A phenylalanine on a strand of the target, pterin-4-alpha-carbinolamine dehydratase from Chromatiaceae, sits at the heart of this site. A 93-residue minibinder pairs its second strand with that strand and lays its second helix alongside.

Target: MSVPISEADVSGTAAGYPWRRRERPLRLERKLVFADYELLREFLQRAGDLSEETGIYPNLSFGRTYVNLTLFADEQSGELTAESERFALRIDNLVEPPEEPMP

Starting binder: QKKKDSEHILPLKLDGGYDEQVFEFDKDVDIEKTKERVFKYAEKEVKKVFKSPKDAEKAIKKNFDMIDLGFDIFAKMLKNQGKGKLTIQLDLN

Structure prediction before any mutation:
């Protein structure tokens, strides 16, 4: 089974998963760095469209060239929902080249 | 903790320093009025840093675009899930 495209850049991050699982509270975190503001702006617009489609809205922290996204576990169940995990994977597709055409 | 369930935090961080301006919301918050307050805050902070009116105007436009984009997303967060947290770092360089 091939690993996801985890080689996002060459500067010493060749093995990291794109999302980090954190506790207290349980959450997924991802940091994205962009070459310039125009790329970041395009990403945020696409991520916003995805949120509107899926109903999943991560907490966001951004400046001109970085975005931190956080997806919290559901407060009722205490677990990360399948919808949130699927959203995270779709975010990954927004920042990586398409691997295959969708069927 | 009712305040956590219906409030939202929008801290602003200034480059070269950190000024936490916390804006708390609930579902009844006036998003447009809040955005205007954040615009005025950002404009004021930019004018403190940039001496030239031309430089200040350029910096204002950069930061307003970021704030406008952020509030578009934030409004959707509130409309669709009733809560959300958005943090925007102002660019004062």
């Amino acid at each position: 089974m091939s690993v996801p495209i985890s080689e996002a850049d060459v500067s010493g991050t060749a093995a990291g998963y794109p999302w980090r699982r954190r506790e207290r509270p349980l959450r997924l975190e991802r940091k994205l760095v962009f070459a310039d503001y125009e790329l970041l702006r395009e990403f945020l617009q696409r991520a916003g469209d995805l949120s509107e489609e899926t109903g999943i809205y991560p907490n966001l922290s951004f400046g001109r060239t970085y975005v931190n996204l956080t997806l919290f576990a559901d407060e009722q169940s205490g677990e990360l929902t399948a919808e949130s995990e699927r959203f995270a994977l779709r975010i990954d597709n927004l920042v990586e080249p398409p691997e295959e055409p969708m069927p | 903790q009712k305040k956590k369930d219906s409030e939202h935090i929008l801290p602003l961080k200034l480059d070269g320093g950190y000024d936490e301006q916390v804006f708390e919301f609930d579902k009844d918050v006036d998003i447009e009025k809040t955005k205007e307050r954040v615009f005025k805050y950002a404009e004021k902070e930019v004018k403190k840093v940039f001496k030239s009116p031309k430089d200040a105007e350029k910096a204002i436009k950069k930061n307003f675009d970021m704030i406008d984009l952020g509030f578009d997303i934030f409004a959707k967060m509130l409309k669709n899930q009733g809560k959300g947290k958005l943090t925007i770092q102002l660019d004062l360089n």

None of these binders has been made or tested; structures and outcomes alike are computed. Every mutation is in the binder, and each trial starts from, and is compared with, the best design so far.

## Trial 1: Asp65 and Met66

Which way does affinity move with leucine in place of Asp65 and aspartate in place of Met66?

Prediction: Sharply downward. In the starting helix, Asp65 hydrogen-bonds to target Tyr37 and forms a salt bridge with Arg41, while Met66 nestles among target Tyr37, Phe62, Gly63 and Arg64. The variant cannot be placed reliably. Losing a charge pair and burying a carboxylate could both contribute.

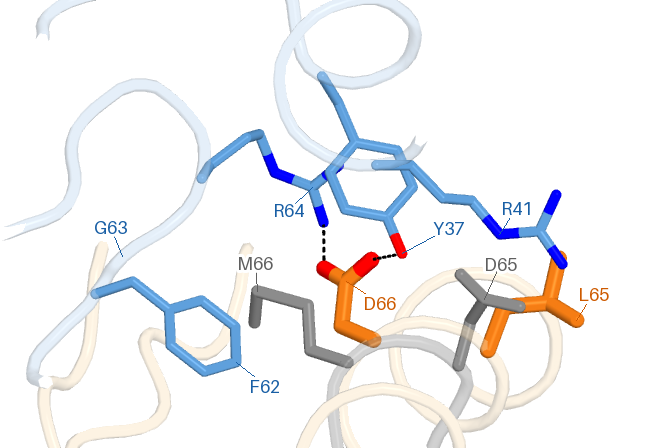
Aspartate in place of Met66 and leucine in place of Asp65 (old side chains gray, new orange), with target Tyr37, Arg41, Phe62 and Arg64 (blue). These views use one predicted model apiece and draw its polar contacts as dashes; the text follows the consensus of the predictions, so the two can differ.

## Trial 2: Met66 and Leu86

Tighter or looser binding with tryptophan in place of Met66 and tyrosine in place of Leu86?

Prediction: Much looser. Leu86, on the binder's strand, ordinarily rests against target Leu60 and Phe62. No dependable complex emerges; either bulky ring may crowd the interface.

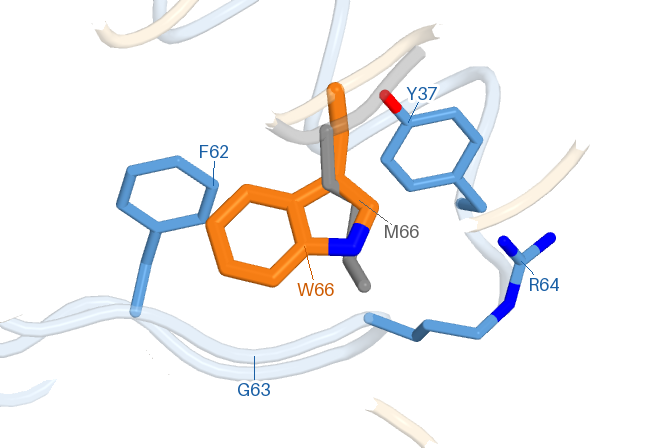
Tryptophan in place of Met66, overlaid on the earlier pose, with target Tyr37, Phe62 and Arg64.

## Trial 3: Gln81 and Ile88

How does affinity change with serine in place of Gln81 and phenylalanine in place of Ile88?

Prediction: It falls steeply. Gln81, late in the helix, lies against target Tyr57 and hydrogen-bonds to its backbone; the shorter serine does neither. On the strand, Phe88 only grazes target Phe62, where isoleucine packed well. Either loss could matter.

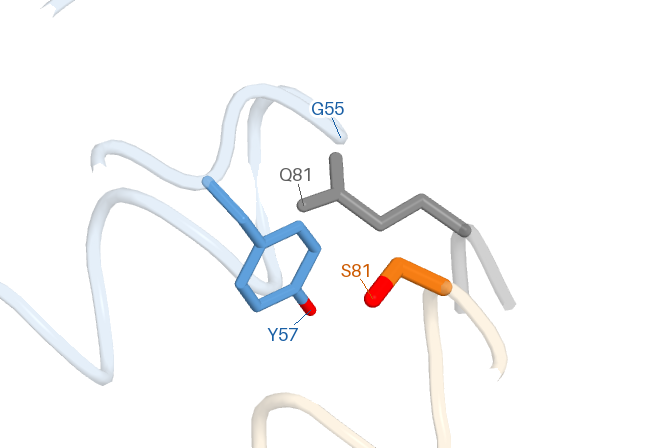
Serine in place of Gln81, with target Gly55 and Tyr57.

## Trial 4: Met66

Does histidine in place of Met66 affect binding?

Prediction: It seems to: binding weakens greatly. This mutation alone leaves the binder without a convincing placement. A rigid, polar ring probably suits the patch around target Tyr37 and Phe62 less than flexible, nonpolar methionine does.

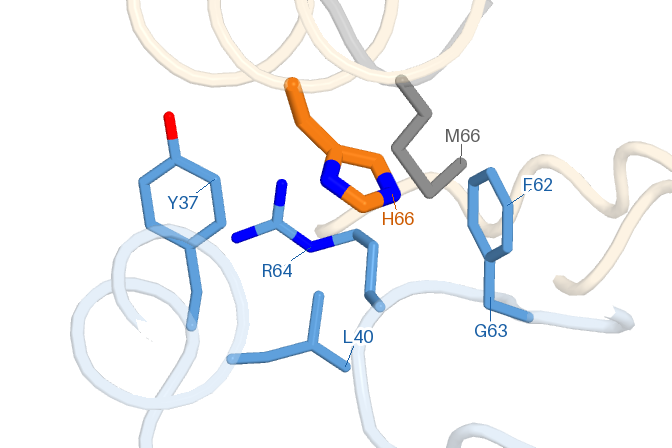
Histidine in place of Met66, with target Tyr37, Leu40, Phe62 and Arg64.

## Trial 5: Lys76

What should we expect from glutamine in place of Lys76?

Prediction: Probably diminished binding. Lys76 reaches from the helix to form a salt bridge with target Glu52. Neutral glutamine merely brushes target Glu52 and Tyr57, suggesting that lysine's charge and reach are useful.

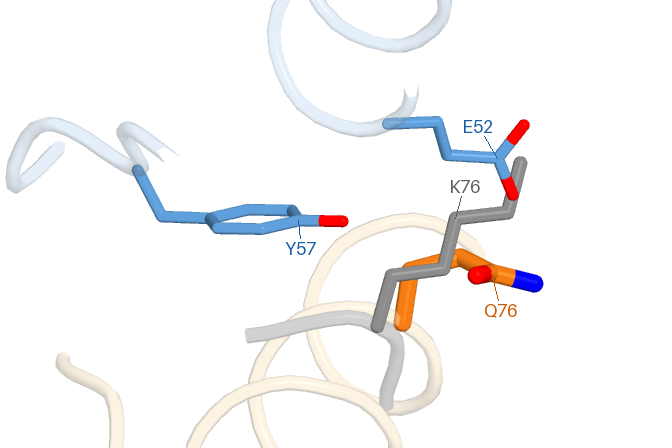
Glutamine in place of Lys76, with target Glu52 and Tyr57.

## Trial 6: Lys62

Is complex formation favoured or disfavoured by leucine in place of Lys62?

Prediction: Favoured. This helix lysine holds a positive charge near the target's positive Arg64. Leucine still touches Arg64 and also meets target Tyr37, plausibly trading repulsion for nonpolar contact. Leu62 is carried forward.

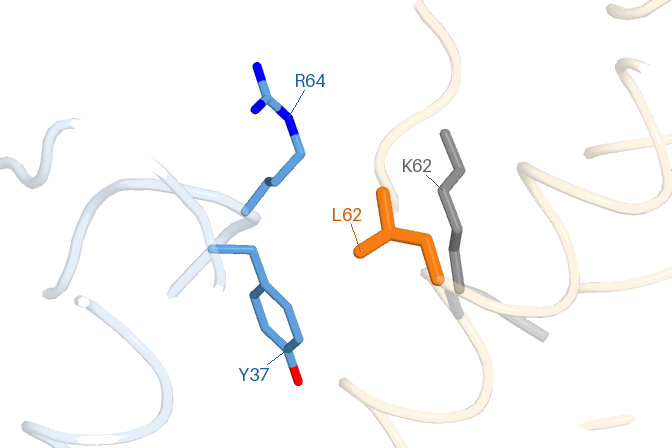
Leucine in place of Lys62, with target Tyr37 and Arg64.

## Trial 7: Asp65

Which way does affinity move with methionine in place of Asp65?

Prediction: Downward. Methionine still leans on target Tyr37 but gives up the hydrogen bond to it and the salt bridge to Arg41. Nonpolar contact apparently cannot repay those losses.

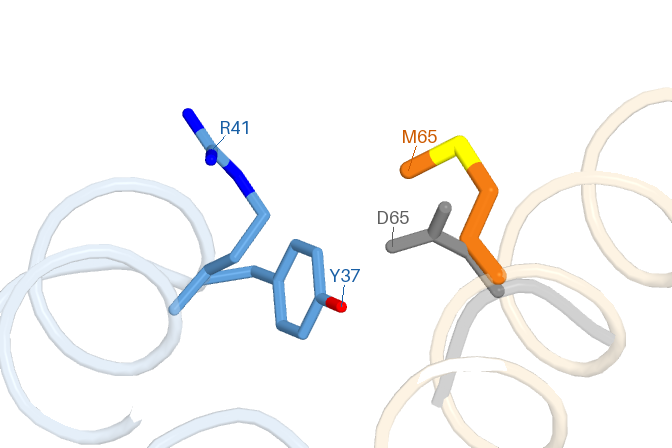
Methionine in place of Asp65, with target Tyr37 and Arg41.

## Trial 8: Leu86 and Gln89

Tighter or looser with arginine in place of Leu86 and glutamate in place of Gln89?

Prediction: Much looser. Position 86 leaves target Phe62 and only skims Tyr57 and Asn59. Position 89, on the same strand, switches its side-chain hydrogen bond from target Tyr66 to Ser61, and binder Gln81 loses target Tyr57. The backbone pairing shifts too, as though the strand slides to keep arginine off a nonpolar surface.

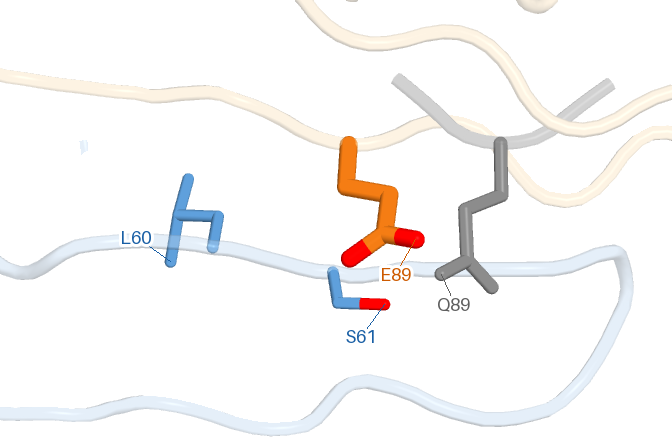
Glutamate in place of Gln89, with the old binder overlaid on the new pose, beside target Leu60 and Ser61.

## Trial 9: Asp65 and Gln81

How does affinity change with phenylalanine in place of Asp65 and arginine in place of Gln81?

Prediction: It drops a long way. Phe65 loses target Arg41 and scarcely reaches Tyr37. Arg81 keeps hold of target Tyr57 and adds a hydrogen bond to Asn59, but binder Lys85 loses its backbone bonds to target Asn59 and Leu60. The losses seem to outweigh the gain.

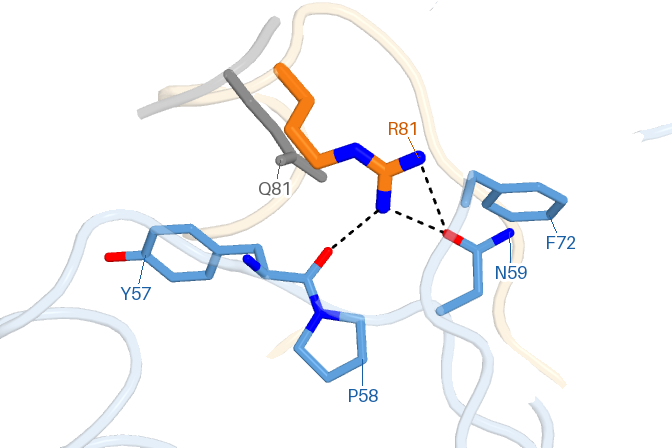
Arginine in place of Gln81, with target Tyr57, Pro58, Asn59 and Phe72.

## Trial 10: Leu86

Does arginine in place of Leu86 affect binding on its own?

Prediction: It seems to: binding weakens severely. No trustworthy bound arrangement is found. Putting a charge where leucine covered target Phe62 is probably costly, and could suffice to explain trial 8.

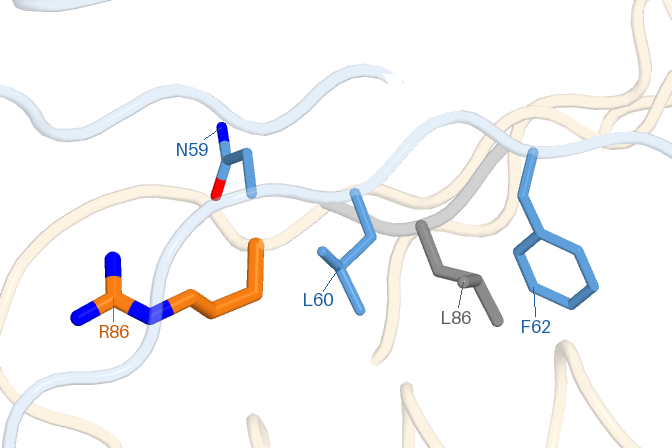
Arginine in place of Leu86, overlaid on the earlier pose, with target Asn59, Leu60 and Phe62.

## Trial 11: Met66 and Gln81

What should we expect from leucine in place of Met66 and methionine in place of Gln81?

Prediction: Probably greatly diminished binding. Leu66 retains target Tyr37 and Phe62 but no longer reaches Gly63 or Arg64. Met81 touches target Tyr57 without the hydrogen bond to its backbone. Both mutations give something up, and we cannot divide the blame.

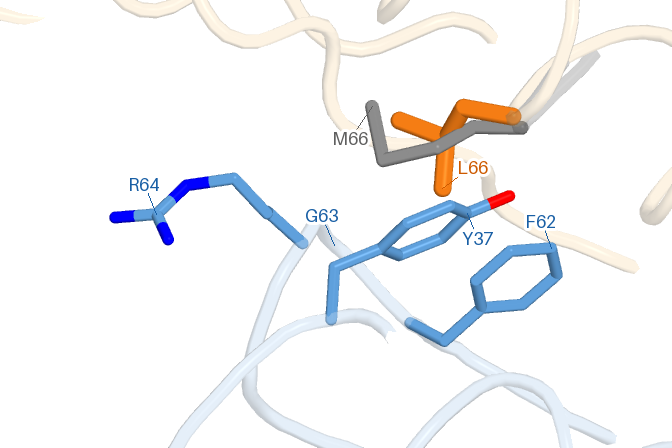
Leucine in place of Met66, with target Tyr37, Phe62, Gly63 and Arg64.

## Trial 12: Gln89

Is complex formation favoured or disfavoured by glutamate in place of Gln89?

Prediction: Neither; it is about the same. Both residues pair their backbone with target Phe62, and both lie against target Tyr66 and hydrogen-bond to it. The added charge seems unimportant, and the mutation is not kept here.

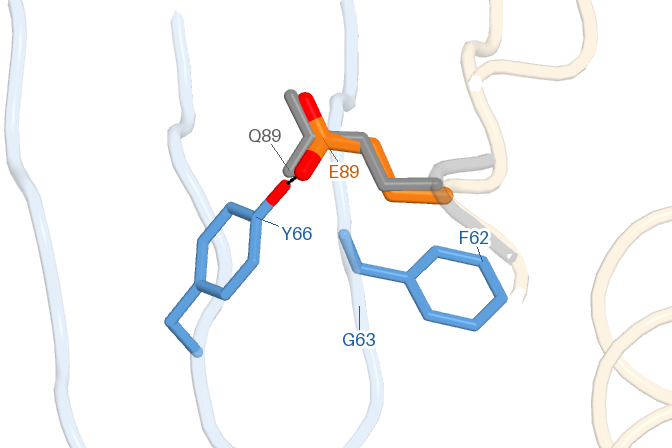
Glutamate in place of Gln89, with target Phe62, Gly63 and Tyr66.

## Trial 13: Ile73 and Gln89

Which way does affinity move with leucine in place of Ile73 and glutamate in place of Gln89?

Prediction: Upward. Leu73, in the helix, meets target Leu44 and Leu60 just as isoleucine does, and position 89 keeps its partners, so the contacts do not explain the gain. Since Glu89 alone changes little, leucine is the likelier cause, perhaps through its shape or greater preference for helices. Both mutations are carried forward.

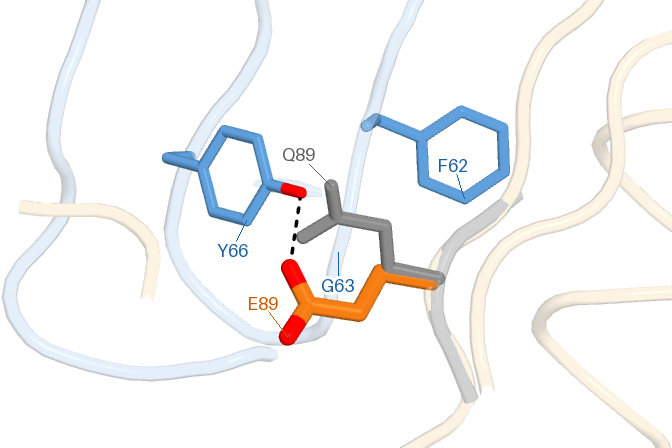
Glutamate in place of Gln89, beside target Phe62, Gly63 and Tyr66.

## Trial 14: Leu86

Tighter or looser with isoleucine in place of Leu86?

Prediction: Neither, really. Isoleucine touches target Leu60 as well as Phe62, but binder Leu73 loses its packing and Gln81 its hydrogen bond. These changes may cancel. Leu86 stays.

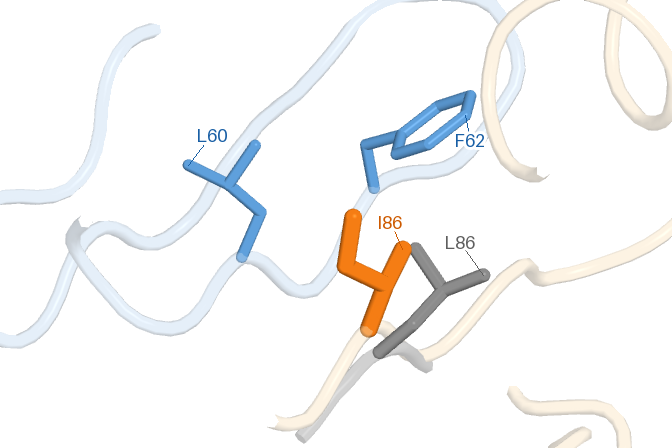
Isoleucine in place of Leu86, with target Leu60 and Phe62.

## Trial 15: Ile9

How does affinity change with glutamate in place of Ile9?

Prediction: It holds roughly steady. Neither side chain makes lasting contact with the target from this loop, which probably explains the indifference. Ile9 stays.

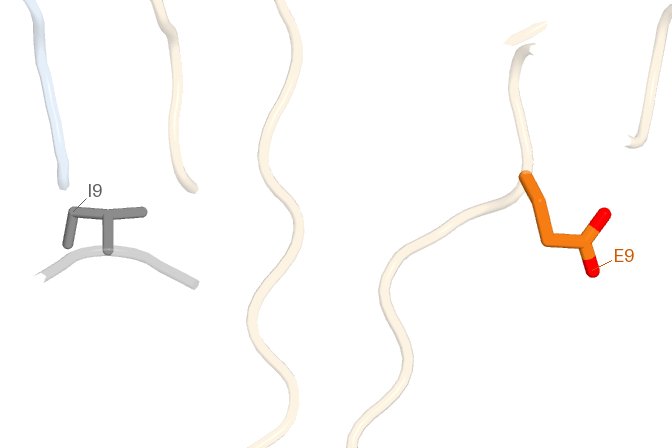
Glutamate in place of Ile9, with the old binder overlaid on the new pose and no target residue near enough to draw.

## Trial 16: Asp5 and Ile88

Do isoleucine in place of Asp5 and leucine in place of Ile88 affect binding?

Prediction: They seem to: binding improves. Position 5, in a loop, has no persistent target contact before or after, and position 88 rests on target Phe62 either way. The contacts offer no explanation, and neither mutation can be credited alone. Both are kept.

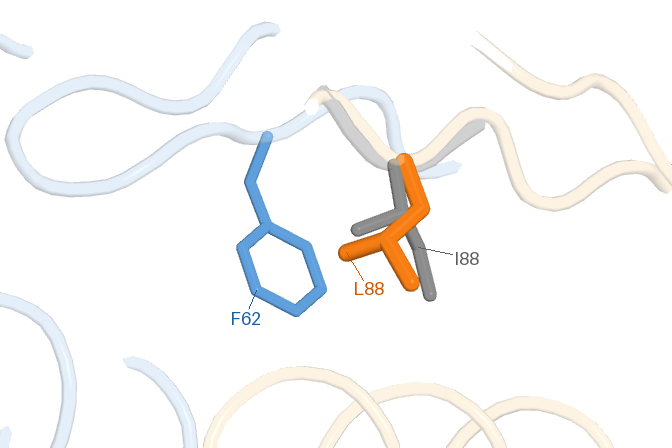
Leucine in place of Ile88, with target Phe62.

## What the target wants

The best design overall carries Ile5, Leu62, Leu73, Leu88 and Glu89, and is predicted to bind far better than the start, with a confidently modelled interface.

Final binder: QKKKISEHILPLKLDGGYDEQVFEFDKDVDIEKTKERVFKYAEKEVKKVFKSPKDAEKAIKLNFDMIDLGFDLFAKMLKNQGKGKLTLELDLN

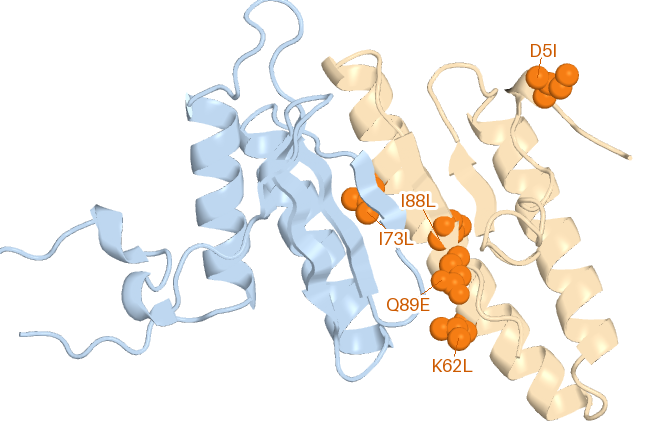
The final complex, with the target pale blue, the binder pale orange and side chains that differ from the start as orange spheres.

The predictions favour a binder strand whose residues 85, 87 and 89 pair with the backbone of target Leu60 and Phe62. Aliphatic side chains at 86 and 88 cover Phe62, and either glutamine or glutamate at 89 serves target Tyr66.

Along the helix, they favour leucine at 62 and methionine at 66 against target Tyr37 and Arg64, and probably leucine at 73 against target Leu44 and Leu60. Binder Leu69 and Met77 extend this nonpolar face, though neither is varied. Matched polar partners surround it: aspartate at 65 for target Tyr37 and Arg41, lysine at 76 near target Glu52 (although the final model lacks that salt bridge), and glutamine at 81 for the backbone of target Tyr57, a preference inferred only from paired mutations.

The predictions argue against a positive charge beside target Arg64, arginine at binder position 86, nonpolar replacements for Asp65, and giving up Met66. Aromatic rings at 86 or 88 are also suspect, though each appears only alongside another mutation.